Designing a minibinder against a DUF1330 protein

The target is a DUF1330 domain-containing protein from Actinomycetes, with this sequence: MPKAYVVFTEAINDPDGMAEYSKLAMASFAGHTARPLAVGPATEVLEGEWHGNQTVILEFDSVEEAKAWYTSEAYAKAIPLRQAAADCNAAIITGF

The site spans a helical stretch, the loop after it and neighboring strands. Facing it is a 63-residue minibinder, which starts as: SQKEDIKELYEGFKAFIERVIKNEDHKKMLLDLLDEAKKKAKTLREFYEAHLPILKLVVKYMQ

The predicted pose of the binder on its target:
């Protein structure tokens, strides 16, 4: 099955709130196939506008695994904290 | 409390390292780094910031 990638772009306006979110987000990976591939700002914007001051790329074994994590009870508790601390975009991208 | 908040993130990250790092020498090194970061941090934000460079190493060694 192809891998899947959840990409977050986060315009963080409350760094303390992001730290609070991180407690729940890290705990939410238990029992899921999440592999963080990148966390940080765009090293260099090559063209266009890049949203946010932090980009996160998470790899999962499949789209179904990515959806299972995102909709899990554990991660659902984290979402309001993330959204309160940052203006976010999030999408699932299917890999090859 | 800050101490309890730090413990919460620490336990989650420790469990993650144990799950994704297969090489025992790399695992020990990463957990030692995490333990040192926990000892030095006085606030959750300090620990959150300190854990990010460790996460970068975790990603390097999980592949």
């Amino acid at each position: 099955m192809p891998k899947a990638y959840v990409v977050f772009t986060e315009a963080i306006n409350d760094p303390d709130g992001m730290a609070e979110y991180s407690k729940l987000a890290m705990a939410s990976f238990a029992g899921h196939t999440a592999r963080p591939l990148a966390v940080g700002p765009a090293t260099e914007v090559l063209e266009g506008e890049w949203h946010g001051n932090q980009t996160v790329i998470l790899e999962f074994d499949s789209v179904e695994e990515a959806k299972a994590w995102y909709t899990s009870e554990a991660y659902a508790k984290a979402i309001p904290l993330r959204q309160a601390a940052a203006d976010c975009n999030a999408a699932i991208i299917t890999g090859f | 409390s800050q101490k309890e908040d730090i413990k919460e993130l620490y336990e989650g990250f420790k469990a993650f390292i144990e799950r994704v790092i297969k090489n025992e020498d790399h695992k020990k090194m990463l957990l030692d780094l995490l333990d040192e970061a926990k000892k030095k941090a006085k606030t959750l934000r300090e620990f959150y910031e300190a854990h990010l460079p460790i996460l970068k190493l975790v990603v390097k060694y999980m592949q």

On the target, the helical stretch runs from P15 to F29, the loop includes H32 to A34, and the strands contribute I12, R35 to V39 and Q54. The binder meets this surface with its first and third helices. All structures and binding effects here are computed, and none is measured in a laboratory. Each variant is made from, and compared with, the parent sequence, meaning the best design so far.

The D5->N + L9->P variant's predicted affinity sinks far below that of the parent sequence. In the binder's first helix, D5 forms a salt bridge with target K23, and L9 rests against target S22, K23 and M26. The variant has no reliable bound arrangement. Proline lacks the backbone NH that a helix needs, which makes it a plausible cause, but the pair also removes a charge, and the two effects cannot be separated here.

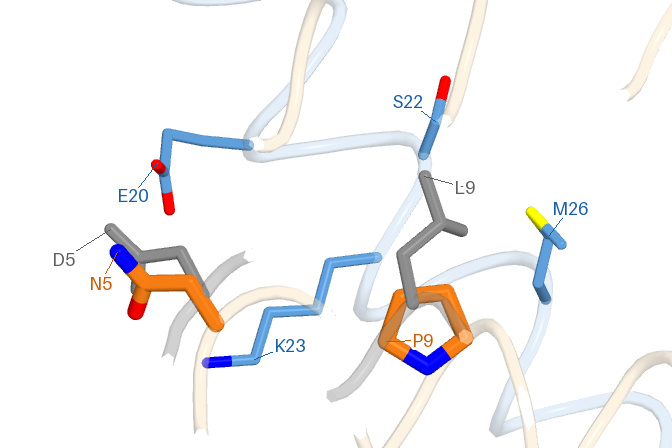
Binder swaps D5->N + L9->P, with old side chains in gray, new ones in orange, and target E20, S22, K23 and M26 in blue. Throughout, dashed lines are the polar contacts of just the one model drawn; some don't hold up in repeat predictions, and the text doesn't count them.

The computed change in binding for E8->V + L44->Y is a large decrease. Binder E8, on the first helix, supplies another salt bridge to target K23, while L44, on the third, lies against target A19, E20 and K23. The variant cannot be placed on the target with confidence. Valine gives up the charge and tyrosine needs more room than leucine, so either could be responsible.

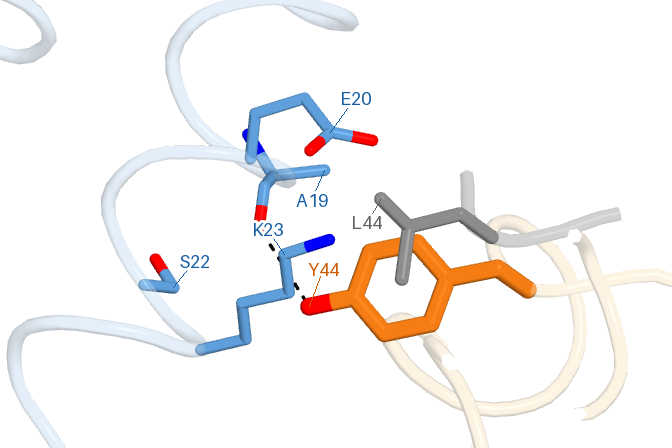
Binder L44->Y beside target A19, E20, S22 and K23.

The binder bearing L44->S alone is predicted to fall far short of the parent sequence. Again, no dependable complex emerges. Serine is too short and polar to replace leucine against target A19 and the carbon-rich stems of E20 and K23. Even charged residues offer nonpolar surface, and covering it seems to matter here.

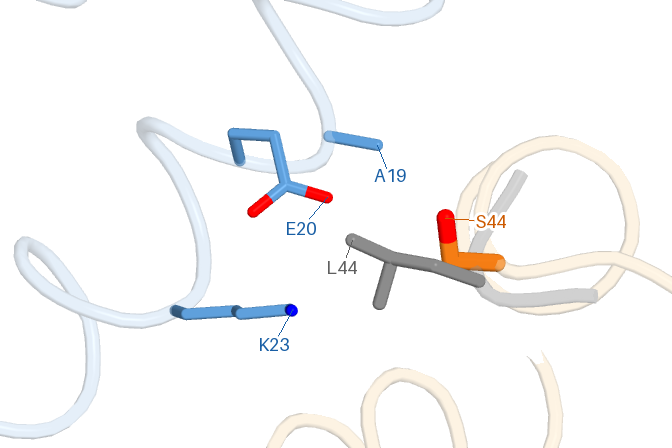
Binder L44->S beside target A19, E20 and K23.

If the binder is given R45->L, it is expected to bind about as well as the parent sequence, and the swap is not kept. On the third helix, R45 touches target P15 and pairs with target D16. Leucine keeps the P15 contact but loses the salt bridge, and binder R19 also loses its hydrogen bond to the backbone of target F29. The D16 pairing appears dispensable, perhaps because water competes well for those charges.

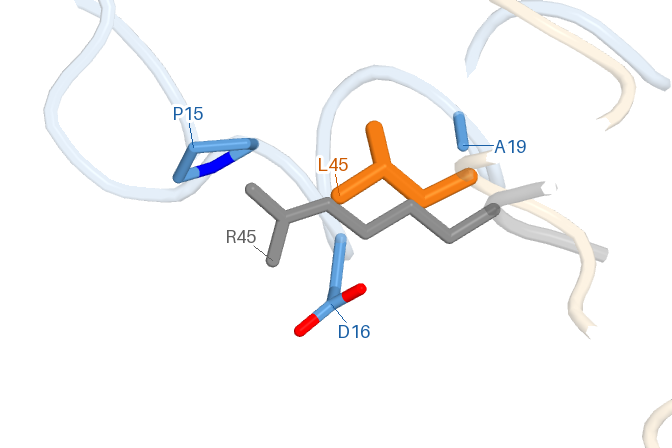
Binder R45->L beside target P15, D16 and A19.

With D5->Y in place, modelled binding is far weaker than for the parent sequence. Binder D5 sits near the like charge of target E20, but it also pairs with target K23. Tyrosine removes both the repulsion and the attraction, and leaves no trustworthy bound structure. The lost salt bridge or the bulk of the ring could explain this.

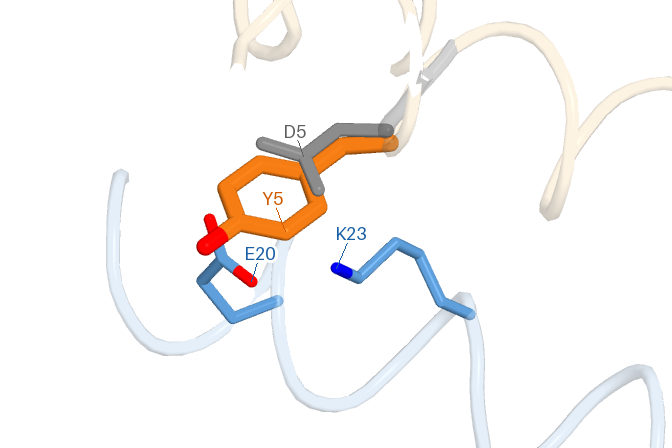
Binder D5->Y near target E20 and K23, with the variant laid onto the earlier design's pose.

The F16->M variant's predicted affinity rises far above that of the parent sequence, and it becomes the new parent. Both side chains reach from the first helix to target M26 and P36, between the helical and strand parts of the site. The differences lie elsewhere: binder R19 moves its hydrogen bond from the backbone of target F29 to that of A34, binder L55 gains contact with target V39, and binder M62 with target P36. Flexible methionine may let the binder settle against the strand in a way the rigid ring does not.

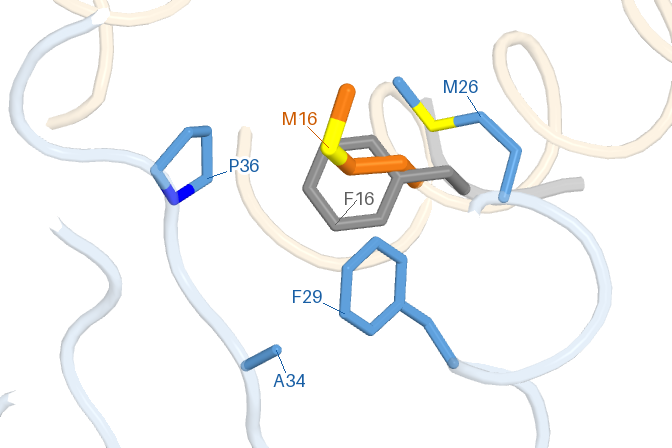
Binder F16->M among target M26, F29, A34 and P36.

For E8->Q, the computed change in binding is essentially none, so E8 stays. In the current parent, binder E8 leans on target K23 without forming a salt bridge, and the similarly sized glutamine does the same. New hydrogen bonds, from binder Y48 to target Q54 and from the backbone of binder Q63 to target R35, bring no net benefit. The charge at binder position 8 seems optional.

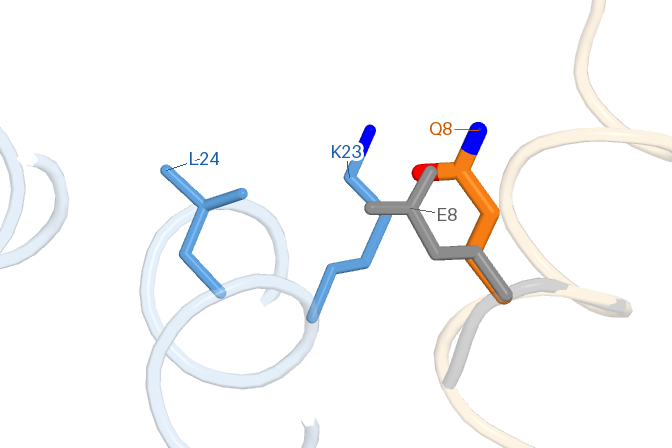
Binder E8->Q beside target K23 and L24.

The binder bearing R19->N does far worse than the parent sequence in predicted binding. From the first helix, arginine reaches into the target's loop and hydrogen-bonds to the backbone of A34. Asparagine only grazes target H32. It can also donate hydrogen bonds, but it is probably too short to deliver one here, and it carries no charge.

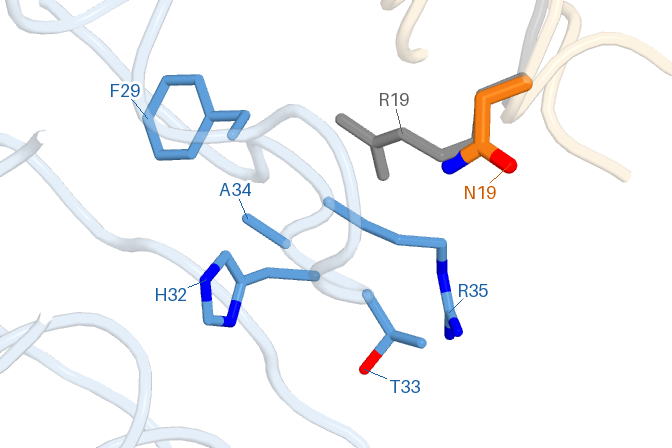
Binder R19->N near target F29 and H32 to R35.

If the binder is given R19->N + V20->T, it is expected to bind far worse than the parent sequence. The bond to target A34 disappears, as does the contact of binder V20 with target R35, and neither new residue holds on to the target consistently. Binder V59 and M62 also slip off target P36, although binder Y48 gains a hydrogen bond to target Q54. Since R19->N is already very costly alone, the pair shows only that threonine does not rescue it.

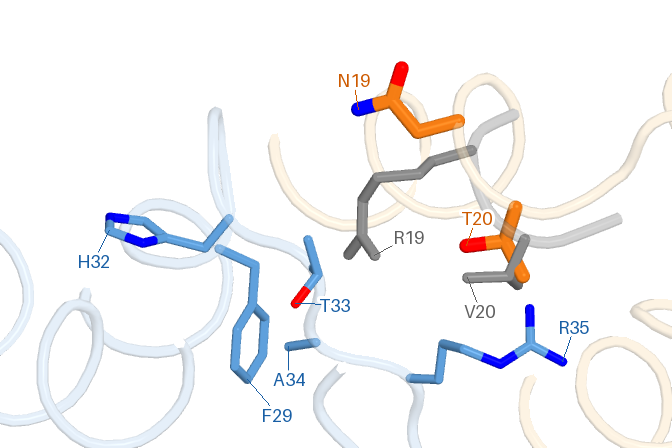
Binder R19->N + V20->T near target F29 and H32 to R35.

With G12->I + V59->S in place, modelled binding is much weaker than for the parent sequence. On the first helix, G12 hardly reaches target M26, whereas isoleucine presses on target K23, M26 and A27. On the third, serine trades valine's nonpolar contact with target P36 and L37 for hydrogen bonds with R35 and P36. Binder L52 gains target V39, but binder D5 and L9 lose packing on target K23 and S22 respectively, and binder R19 loses its bond to the loop. The new contacts may displace more useful ones, though neither swap can be singled out.

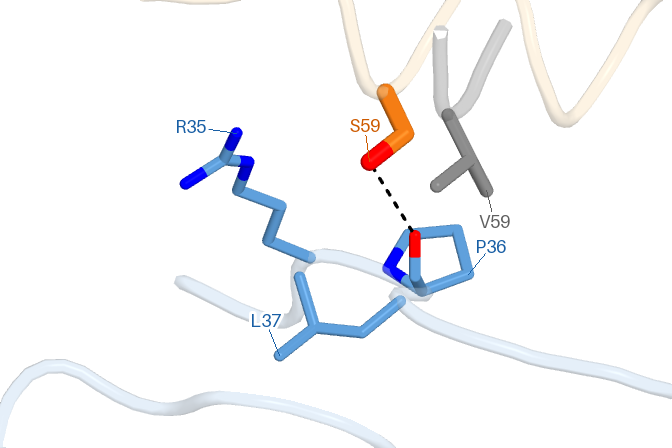
Binder V59->S beside target R35, P36 and L37.

The F13->R variant's predicted affinity drops far below that of the parent sequence. Binder F13, on the first helix, lies against target M26. Arginine still touches M26 and adds a hydrogen bond to target S22, while binder V59 loses target P36. The new bond probably cannot repay the cost of putting a charge where an aromatic ring covers methionine.

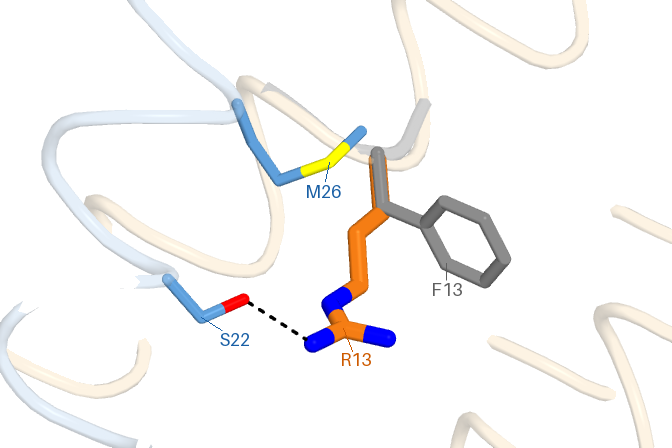
Binder F13->R beside target S22 and M26.

The computed effect of V59->I is an increase in binding, and the swap joins the parent sequence. Valine touches target P36 and L37, and isoleucine, one carbon larger, extends that contact to A38. Binder M16 also picks up target F29. Isoleucine keeps valine's branch next to the backbone, a shape that may sit well on this nonpolar stretch of strand.

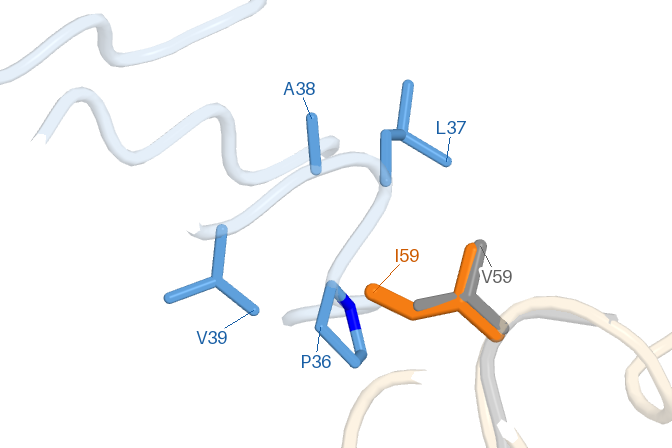
Binder V59->I along target P36, L37, A38 and V39.

The binder bearing L9->W is predicted to underperform the parent sequence. Tryptophan keeps leucine's contacts with target S22, K23 and M26 and reaches A19 as well, but binder L44 loses its own contact with that alanine. The large double ring may be crowding a neighbor that already serves this patch well.

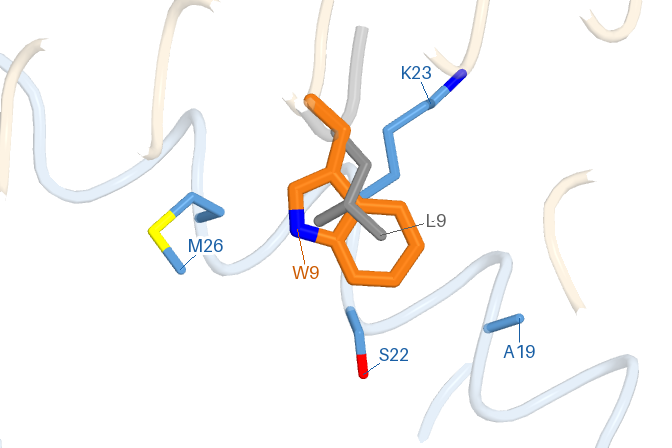
Binder L9->W beside target A19, S22, K23 and M26.

If the binder is given R19->K, it is expected to bind worse than the parent sequence. Lysine keeps the positive charge but bonds to the backbone of target H32 instead of A34, and binder M16 loses target F29. Together with the asparagine result, this suggests that arginine's reach and its broad hydrogen-bonding tip matter beyond charge alone.

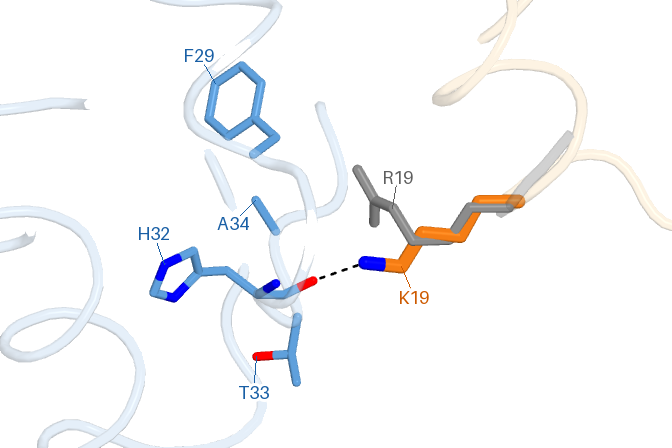
Binder R19->K near target F29, H32, T33 and A34.

With I59->A in place, modelled binding is about the same as for the parent sequence, which keeps its isoleucine. Alanine retains target L37 but gives up P36 and A38. The contacts do not explain why this costs so little, and the result cautions against attributing isoleucine's earlier gain simply to covering more surface.

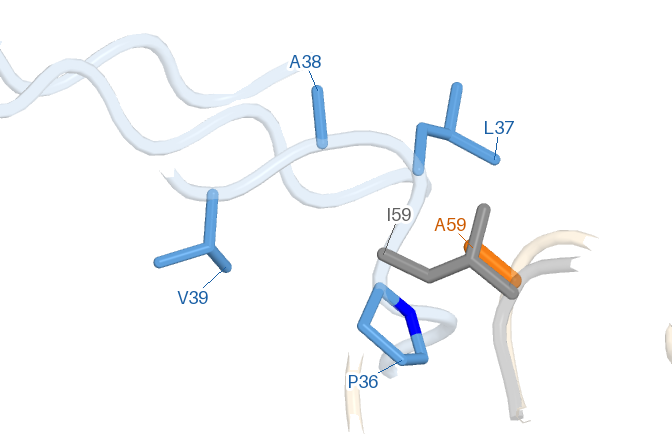
Binder I59->A along target P36, L37, A38 and V39.

The E8->W + L55->Q variant's predicted affinity falls far below that of the parent sequence. In this parent, binder E8 forms a salt bridge with target K23, and L55, on the third helix, covers target P36 and V39. The variant docks differently, with W8 on target R35, P36 and L37, and Q55 hydrogen-bonded to target Q54. Adding a large nonpolar group on one helix while removing one from the other may favor this rearrangement, but the share of each swap is unknown.

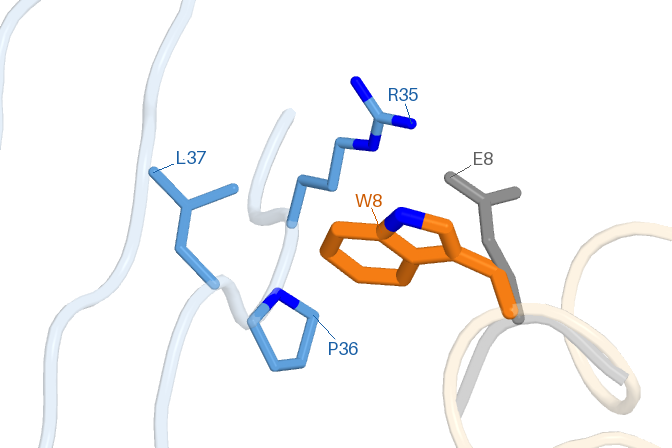
Binder E8->W near target R35, P36 and L37, with the old binder laid onto the new pose.

For L9->F + M62->S, computed binding increases, and both swaps enter the parent sequence. Phenylalanine meets target S22, K23 and M26, just as leucine does. Near the end of the third helix, M62's packing on target R35 and P36 gives way to a hydrogen bond between the backbone of S62 and target R35. Binder K56 and I59 both gain target V39. The ring may fill its space better, or the smaller serine may let the helix approach the strand, but neither swap is tested alone.

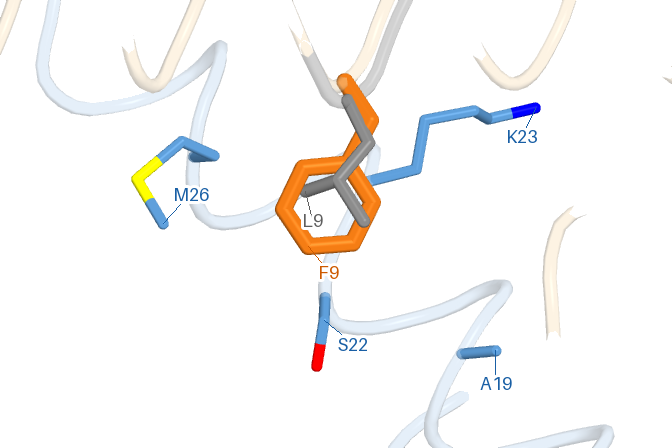
Binder L9->F beside target A19, S22, K23 and M26.

The binder bearing F9->Q + S62->A is predicted to perform far below the parent sequence. Glutamine hydrogen-bonds to target S22 and the backbone of K23 but no longer covers M26. Alanine preserves the bond to target R35, which uses the binder's backbone. The contacts therefore point toward lost nonpolar cover at binder position 9, although a paired change cannot prove it.

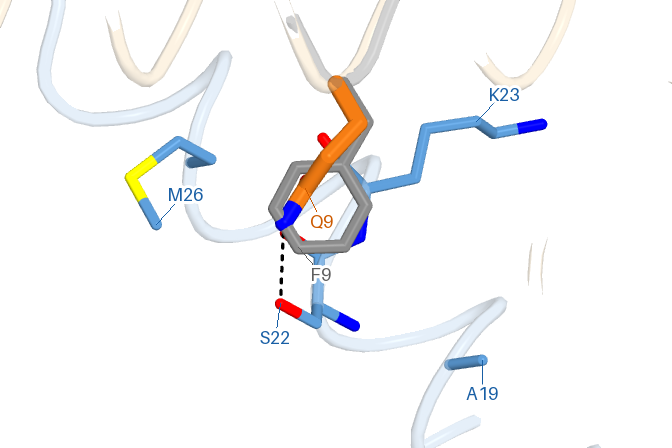
Binder F9->Q beside target A19, S22, K23 and M26.

If the binder is given I59->L, it is expected to bind much worse than the parent sequence. Leucine touches the same target residues, P36 to V39, yet binder L55 loses target P36 and binder K56 loses target V39. Moving the side-chain branch one carbon outward may unsettle these neighbors, even though size and chemistry hardly change.

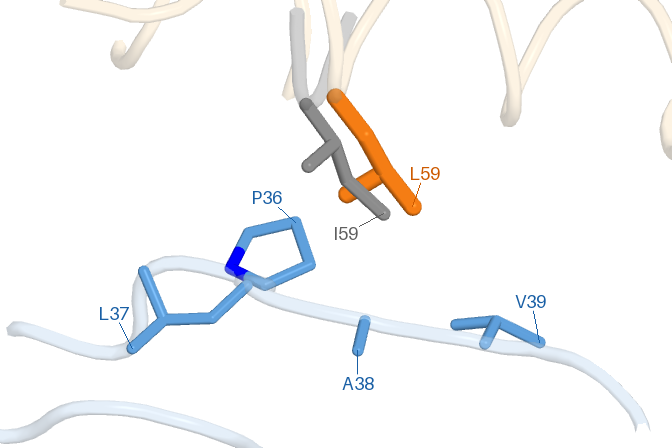
Binder I59->L along target P36, L37, A38 and V39.

The best design overall carries L9->F + F16->M + V59->I + M62->S. It is predicted to bind far better than the starting design, with a confidently modelled interface, and its sequence is: SQKEDIKEFYEGFKAMIERVIKNEDHKKMLLDLLDEAKKKAKTLREFYEAHLPILKLVIKYSQ

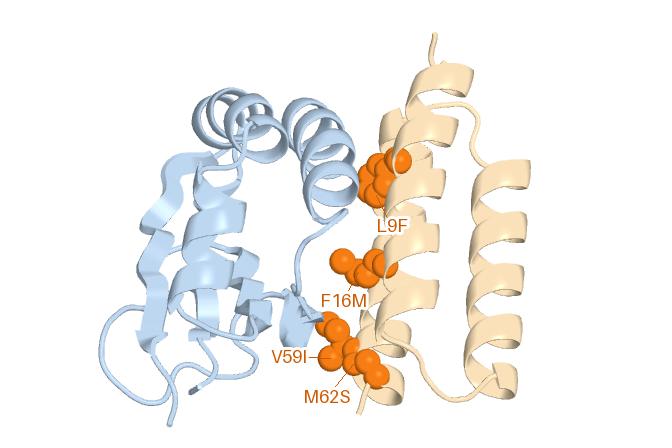
The whole final complex, with the target in pale blue, the binder in pale orange, and side chains that differ from the start as orange spheres.

The predictions favor a binder that lays nonpolar side chains over target M26 and along the strand from P36 to V39. On the binder's first helix, methionine at 16 gives the clearest single gain, and phenylalanine at 13 is much preferred to arginine. Position 9 suits leucine or phenylalanine, the latter tested alongside serine at 62, while tryptophan appears too large. On the third helix, leucine at 44 covers the target's helical stretch and leucine at 55 covers its strand. Position 59 follows no simple size rule: isoleucine beats valine, alanine roughly matches isoleucine, and leucine fares far worse.

Around that core, the predictions favor arginine at binder position 19, reaching the backbone of the target's loop, and aspartate at 5, paired with target K23. The charges at binder positions 8 and 45 appear replaceable. The changes to avoid are polar or charged side chains in the nonpolar core, shorter ones at 19, probably proline within the first helix, and added bulk that gains contacts at a neighbor's expense.